# Designing a minibinder against a Reinekea acetyltransferase

A helical tryptophan stands out at this site on a GNAT family acetyltransferase from Reinekea: both the N-terminal loop and the third helix of a 65-residue minibinder meet it.

Target sequence: MDLELVKATEEGKREIWDLFVPEMKPHVDRIWGWEDGWQINEFNRRYFKLNTSFIVFSNQKLGYVQYSLNEGDTYLNMVILGPAQQGKGLGKKVLRLIQNLQPDKPLKLRCFHVNVRALRFYEVNGFHIIESDDNFVLLQRDT

Starting binder: MKLEDLLSPQDQKDYLKENGFSEEEVKEFFDKLKMKSKNVDSMQLYEGYKKVKKLVEERKEEKKQ

The two are predicted to dock like this:
Amino acid sequence: MDLELVKATEEGKREIWDLFVPEMKPHVDRIWGWEDGWQINEFNRRYFKLNTSFIVFSNQKLGYVQYSLNEGDTYLNMVILGPAQQGKGLGKKVLRLIQNLQPDKPLKLRCFHVNVRALRFYEVNGFHIIESDDNFVLLQRDT
Amino acid sequence: MKLEDLLSPQDQKDYLKENGFSEEEVKEFFDKLKMKSKNVDSMQLYEGYKKVKKLVEERKEEKKQ
Repeated sequence: MDLELVKATEEGKREIWDLFVPEMKPHVDRIWGWEDGWQINEFNRRYFKLNTSFIVFSNQKLGYVQYSLNEGDTYLNMVILGPAQQGKGLGKKVLRLIQNLQPDKPLKLRCFHVNVRALRFYEVNGFHIIESDDNFVLLQRDT
Repeated sequence: MKLEDLLSPQDQKDYLKENGFSEEEVKEFFDKLKMKSKNVDSMQLYEGYKKVKKLVEERKEEKKQ
């Protein structure tokens, strides 16, 4: 399967928002309470500040990633697959695609402590914990 | 500066200073949050926002007494 990352434009913003909210709002609301105004403003600010790209197969958008390419690492701010695309092993392929953007650098991300399914997924895919805070673990996969 | 516009660690630091927090208080606050400039996740930033909002509200209530 030839997945590719296609840089998102302004026209893609609503579609990415519609993927983001159902996946993140339940967690955020449970922990802190979700505030629309702040979340909309920060989403809009990060959209072009970070590398935001659709995950595409055969001209079909399967989800999106949002990342930064830093001097010492690649940081994955967000990875979301559409509901119909989950449970198909696509997450593993996306993580490889992202890390291969800078194959000599580790891949880092944060994950909620309460998101046990995601934590197990990352562990199976070679991530280890390098820092743990009240709400998050910082995970790293080496080169 | 409006609360909805606290979209970076610097915005949150500036807001605290605008509301009477000293340089030392701001430093202590952000040290406790472990917010590193290069890898600040959007959700860490939201955590900072919620805590900053609460701190400023509490200080305003203290000044009313």

That tryptophan is the target's Trp38. The binder's Leu6 and Leu7 approach it from the loop, while helix 3 lies against both Trp38 and the target's Trp32. The loop preceding helix 3 reaches the target strands carrying Tyr75 and Arg110.

Nothing here comes from an experiment; all structures and binding outcomes are computed. Each step compares one binder mutation with the baseline, the best design so far.

## Step 1: Leu6Trp

Leu6Trp, in the N-terminal loop, is predicted to be damaging. Leu6 makes a backbone hydrogen bond with the target's Trp38, whereas the tryptophan only grazes that residue. Backbone bonds from the binder's Glu4 and Leu7 to the target's Asn41 and Arg45 also disappear, suggesting that the bulky ring unsettles the loop.

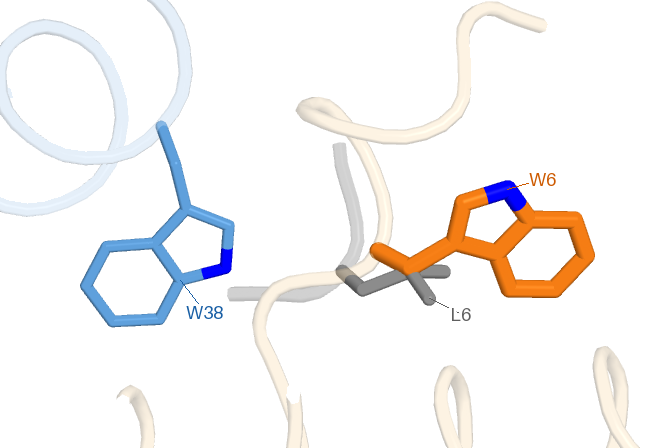
Leu6Trp beside the target's Trp38, with the old side chain gray, the new one orange and the target residue blue. Each close-up shows one of several predicted models, with close polar atoms joined by dashes; a bond that most other predictions lack is treated as absent in the text.

## Step 2: Tyr46Leu

With Tyr46Leu in helix 3, computed binding goes down sharply. The tyrosine nestles among the target's Val28, Trp32, Trp38 and Gln39 and hydrogen-bonds to the backbone of Gly33 and Glu35. The variant cannot be placed reliably on the target. Leucine is hydrophobic, but probably too short for this pocket, and it has no hydroxyl.

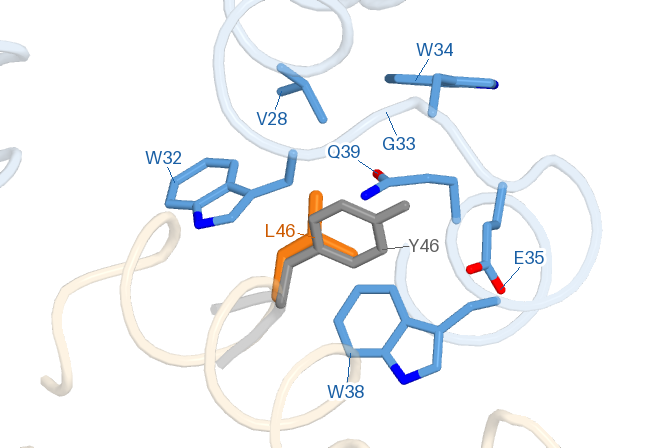
Tyr46Leu overlaid on the earlier pose, among the target's Val28, Trp32, Trp38 and Gln39.

## Step 3: Glu47Arg

Glu47Arg, also in helix 3, scores above the baseline. Like glutamate, arginine touches the target's Trp32 and hydrogen-bonds to Asn135, but it also reaches Phe136 and forms a salt bridge with Asp133. Replacing a negative charge with a positive one near that aspartate plausibly outweighs the contacts lost elsewhere. Arg47 is carried forward.

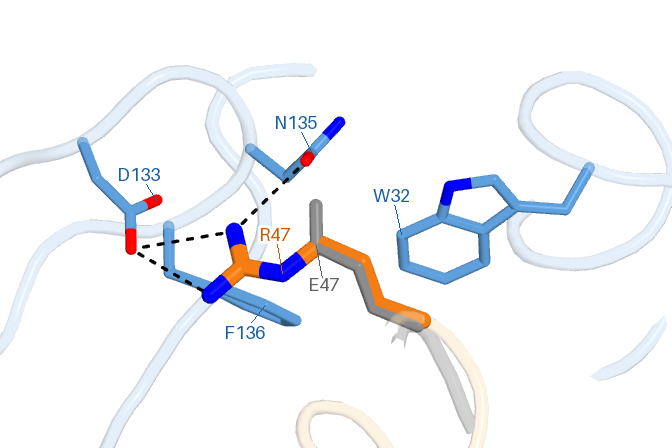
Glu47Arg with the target's Trp32, Asp133, Asn135 and Phe136.

## Step 4: Gln44Met

Gln44Met, early in helix 3, is expected to help. Both side chains lie against the target's Arg110 and Phe136, although methionine gives up glutamine's hydrogen bond to Arg110. A flexible nonpolar chain may better suit the aromatic ring and the arginine's aliphatic stem. Elsewhere, the binder's Ser42 gains hydrogen bonding to the target's Asn77, and its Lys34 meets the target's Asp133. Met44 joins Arg47 in the baseline.

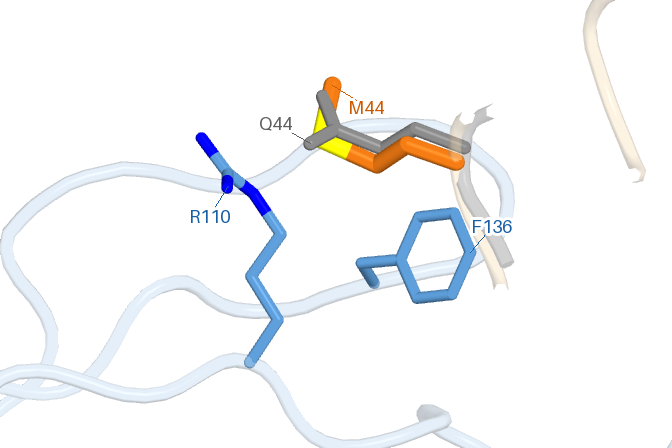
Gln44Met with the target's Arg110 and Phe136.

## Step 5: Lys50Met

Lys50Met, farther along helix 3, is predicted to be tolerated. Lysine forms a salt bridge with the target's Glu35 and a hydrogen bond to the Trp32 backbone. Methionine touches both residues without either bond, so nonpolar contact may compensate. With no clear gain, Lys50 stays.

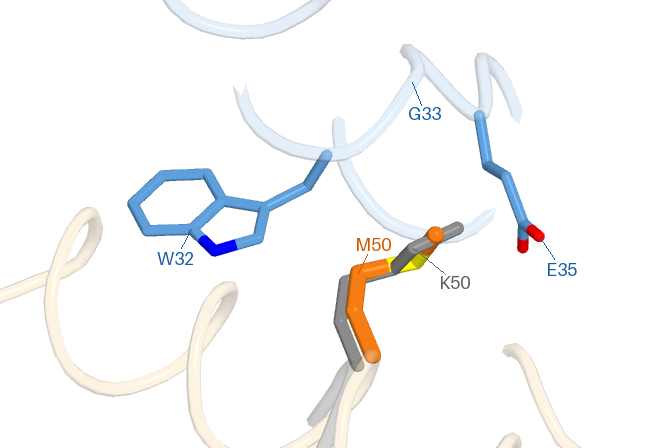
Lys50Met with the target's Trp32, Gly33 and Glu35.

## Step 6: Lys38Glu

Lys38Glu, in the loop before helix 3, leaves computed binding essentially unchanged. Neither side chain engages the target consistently, which probably explains why reversing the charge matters so little. The mutation is not kept.

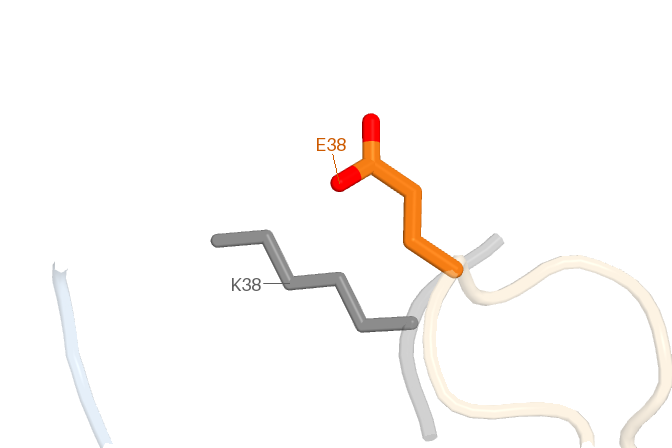
Lys38Glu, with no target residue near enough to draw.

## Step 7: Ser42Asn

At the start of helix 3, Ser42Asn scores level with the baseline. Serine hydrogen-bonds to the target's Glu42, Arg46 and Asn77; asparagine still touches Arg46 but bonds only to Asn77. A new salt bridge between the binder's Asp41 and the target's Arg110 may offset the losses. Ser42 remains.

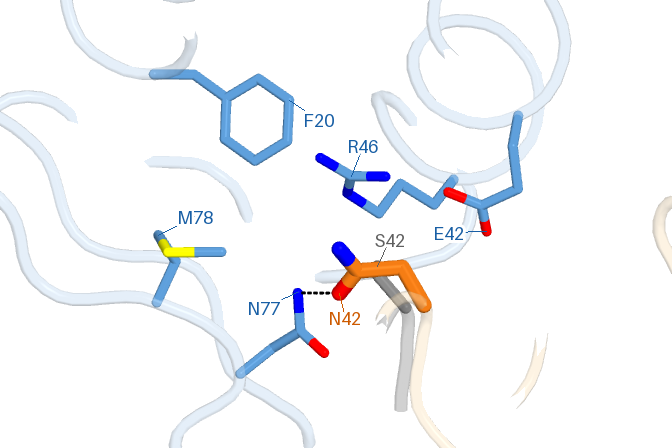
Ser42Asn near the target's Glu42, Arg46 and Asn77.

## Step 8: Gln10Lys

Gln10Lys, in helix 1, is expected neither to help nor to hurt. This position makes no lasting contact with the target before or after, so the added charge presumably finds no partner. The baseline keeps glutamine.

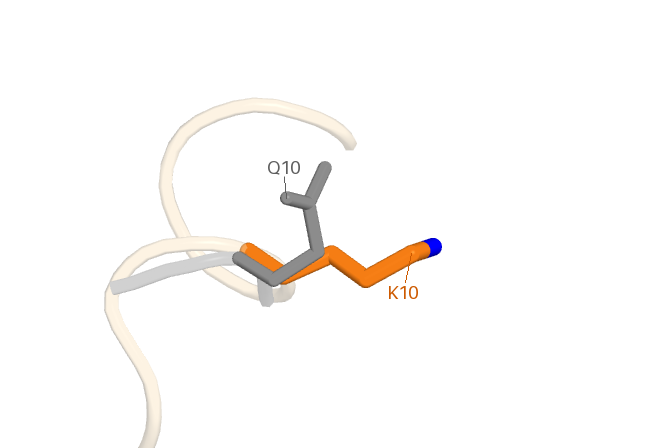
Gln10Lys, with no target residue within drawing range.

## Step 9: Arg47Asn

Arg47Asn gives a poorer predicted binder and is dropped. Asparagine touches and hydrogen-bonds to the target's Trp32, but loses arginine's salt bridge with Asp133 and its contacts with Asn135 and Phe136. Since arginine scores above both glutamate and asparagine, this helix position appears to reward length combined with positive charge.

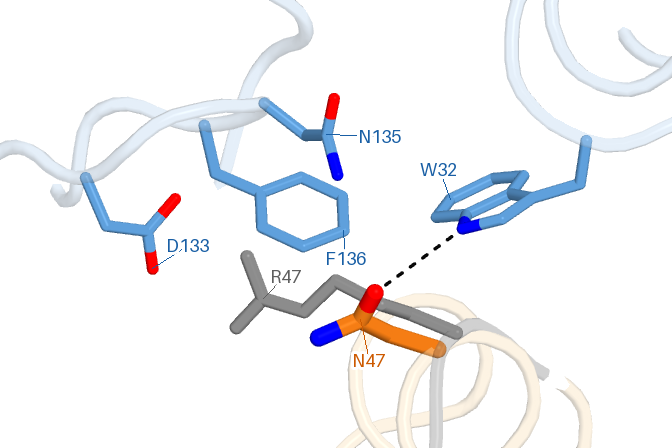
Arg47Asn with the target's Trp32, Asp133, Asn135 and Phe136.

## Step 10: Tyr46Asn

Tyr46Asn is predicted to be severely damaging, and no dependable bound arrangement emerges. Asparagine can form hydrogen bonds, but probably cannot fill the space by the target's Trp32 and Trp38 or reach the backbone of Gly33 and Glu35. Thus neither a smaller polar residue nor leucine replaces this tyrosine, although these variants do not separate the ring's role from the hydroxyl's.

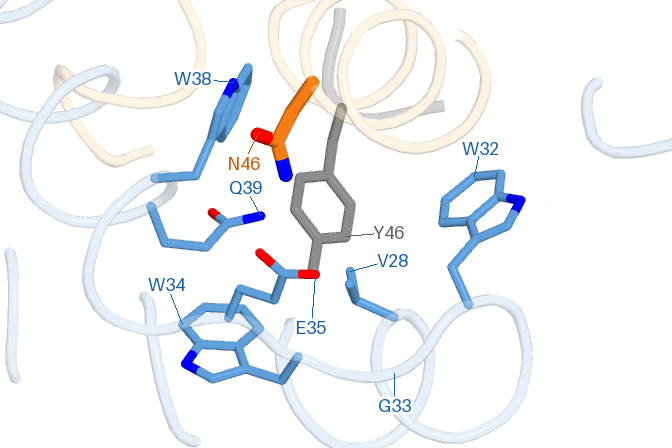
Tyr46Asn overlaid on the earlier pose, near the target's Trp32, Gly33, Glu35 and Trp38.

## Step 11: Asn39Trp

Asn39Trp, in the loop before helix 3, scores below the baseline. Tryptophan retains asparagine's hydrogen bonds with the target's Asp73 and Arg110 and its contact with Tyr75, and extends to Lys108 and Leu138. However, the binder's Ser42 loses its bonds to the target's Asn77, and its Met43 leaves the target's Phe20. The added bulk may disturb helix 3, but the same losses are tolerated in step 5, so the contacts do not fully explain this result.

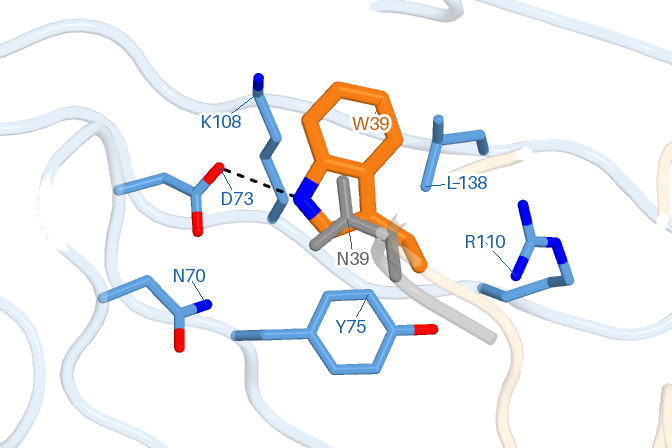
Asn39Trp near the target's Asp73, Tyr75, Lys108, Arg110 and Leu138.

## Step 12: Lys50Tyr

Computed binding holds steady with Lys50Tyr. The ring rests against the target's Trp32, without lysine's bond to that residue's backbone or its salt bridge with Glu35. Together with methionine, this suggests that the polar bonds are dispensable when a sizeable side chain still covers Trp32. Lysine is retained.

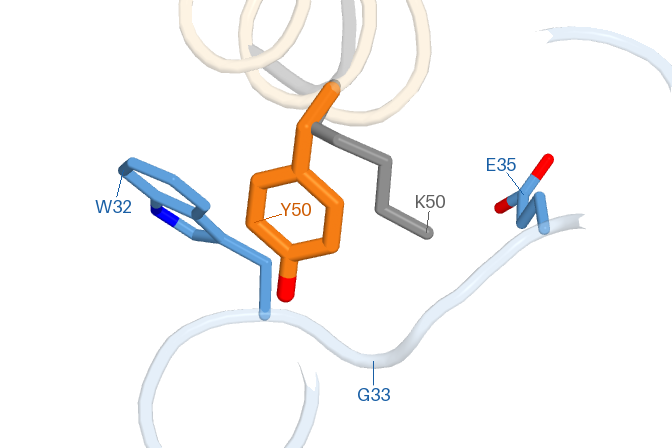
Lys50Tyr with the target's Trp32, Gly33 and Glu35.

## Step 13: Asp41Leu

Asp41Leu, just before helix 3, is expected to hurt greatly. Aspartate touches and hydrogen-bonds to the target's Tyr75, while the leucine variant yields no trustworthy complex. Leucine's side chain cannot make that bond. Aspartate also commonly caps the start of a helix, so local structure may suffer as well.

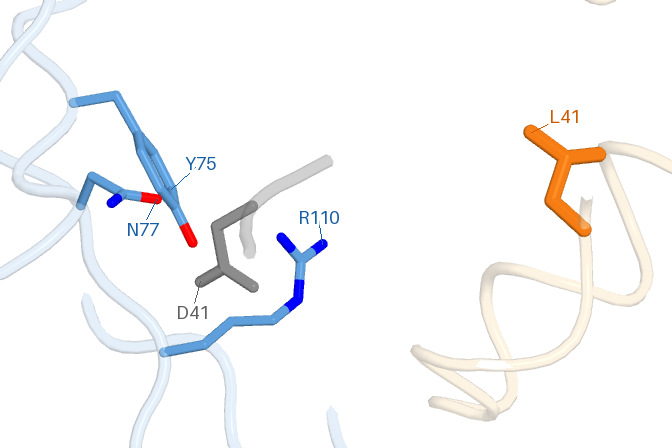
Asp41Leu overlaid on the earlier pose, with the target's Tyr75, Asn77 and Arg110.

## Step 14: Lys34Asn

The loop mutation Lys34Asn is predicted to be neutral. Lysine lies against the target's Glu131 and Asp133, whereas asparagine hydrogen-bonds to Asp133. This looks like an even exchange, although the binder's Ser42 again loses its bonds to the target's Asn77. The baseline is unchanged.

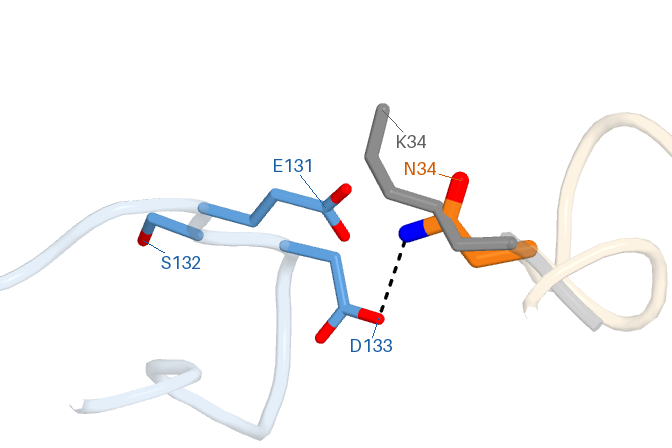
Lys34Asn with the target's Glu131, Ser132 and Asp133.

## Step 15: Glu4Thr

Glu4Thr, in the N-terminal loop, makes a comparable predicted binder and is not adopted. Threonine preserves the contact with the target's Gly37 and the backbone hydrogen bond with Asn41. It also touches the target's Trp38, while the binder's Asp5 loses its own bond to Asn41. A position that bonds through its backbone may depend little on its side chain.

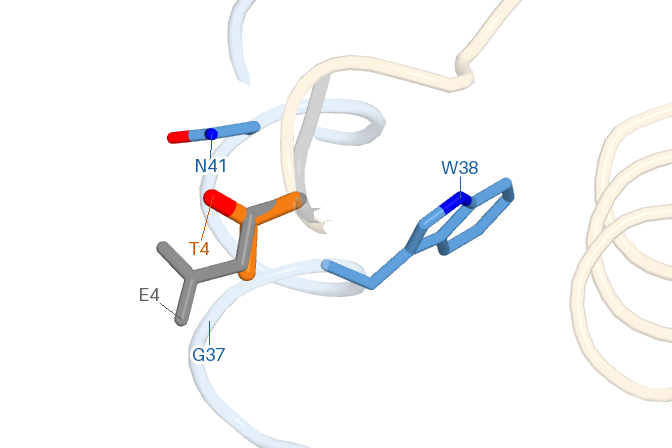
Glu4Thr with the target's Gly37, Trp38 and Asn41.

## Step 16: Tyr49Phe

Tyr49Phe, in helix 3, scores far below the baseline. Tyrosine hydrogen-bonds to the target's Glu35 and leans against Glu35 and Trp38. With phenylalanine, the binder sits differently and the ring has no persistent partner. Because only the hydroxyl is removed, its bond to Glu35 probably helps hold the helix in place.

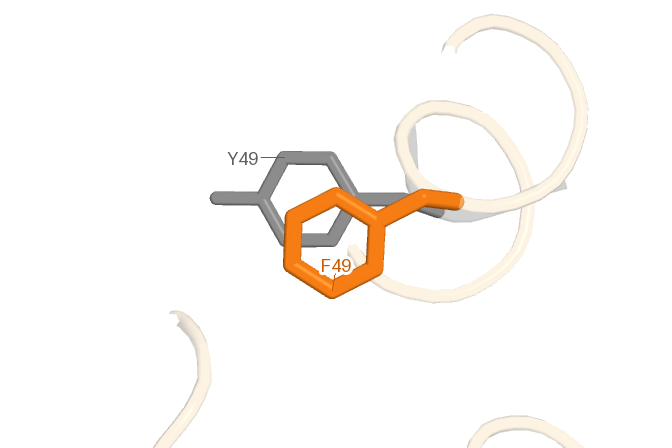
Tyr49Phe, with the old binder overlaid on the new pose and no target residue close enough to draw.

## The final design

The best design carries Glu47Arg and Gln44Met. It is a far better predicted binder than the start, and its interface is modelled with confidence.

Final binder: MKLEDLLSPQDQKDYLKENGFSEEEVKEFFDKLKMKSKNVDSMMLYRGYKKVKKLVEERKEEKKQ

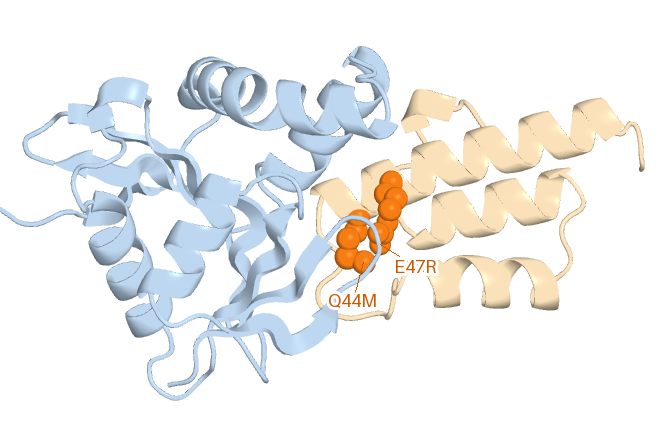
The whole final complex, with the target pale blue, the binder pale orange and the side chains that differ from the start as orange spheres.

## What this target wants from a binder

The predictions favor an interface carried by binder helix 3 and the residue just before it. They call for tyrosine at position 46, fitting by the target's Trp32 and Trp38 and bonding to nearby backbone, and tyrosine at 49, offering its hydroxyl to the target's Glu35. Position 41 favors aspartate, a hydrogen-bond partner for the target's Tyr75. At 47, a long, positive arginine suits the target's Asp133, and at 44, nonpolar methionine suits its Arg110 and Phe136.

Binder positions 4, 10, 34, 38, 42 and 50 accept the substitutions tried without a clear predicted gain. The changes to avoid are shrinking Tyr46 or Arg47, removing the hydroxyl of Tyr49, replacing Asp41 with nonpolar leucine, and placing bulky tryptophan at loop position 6 or 39.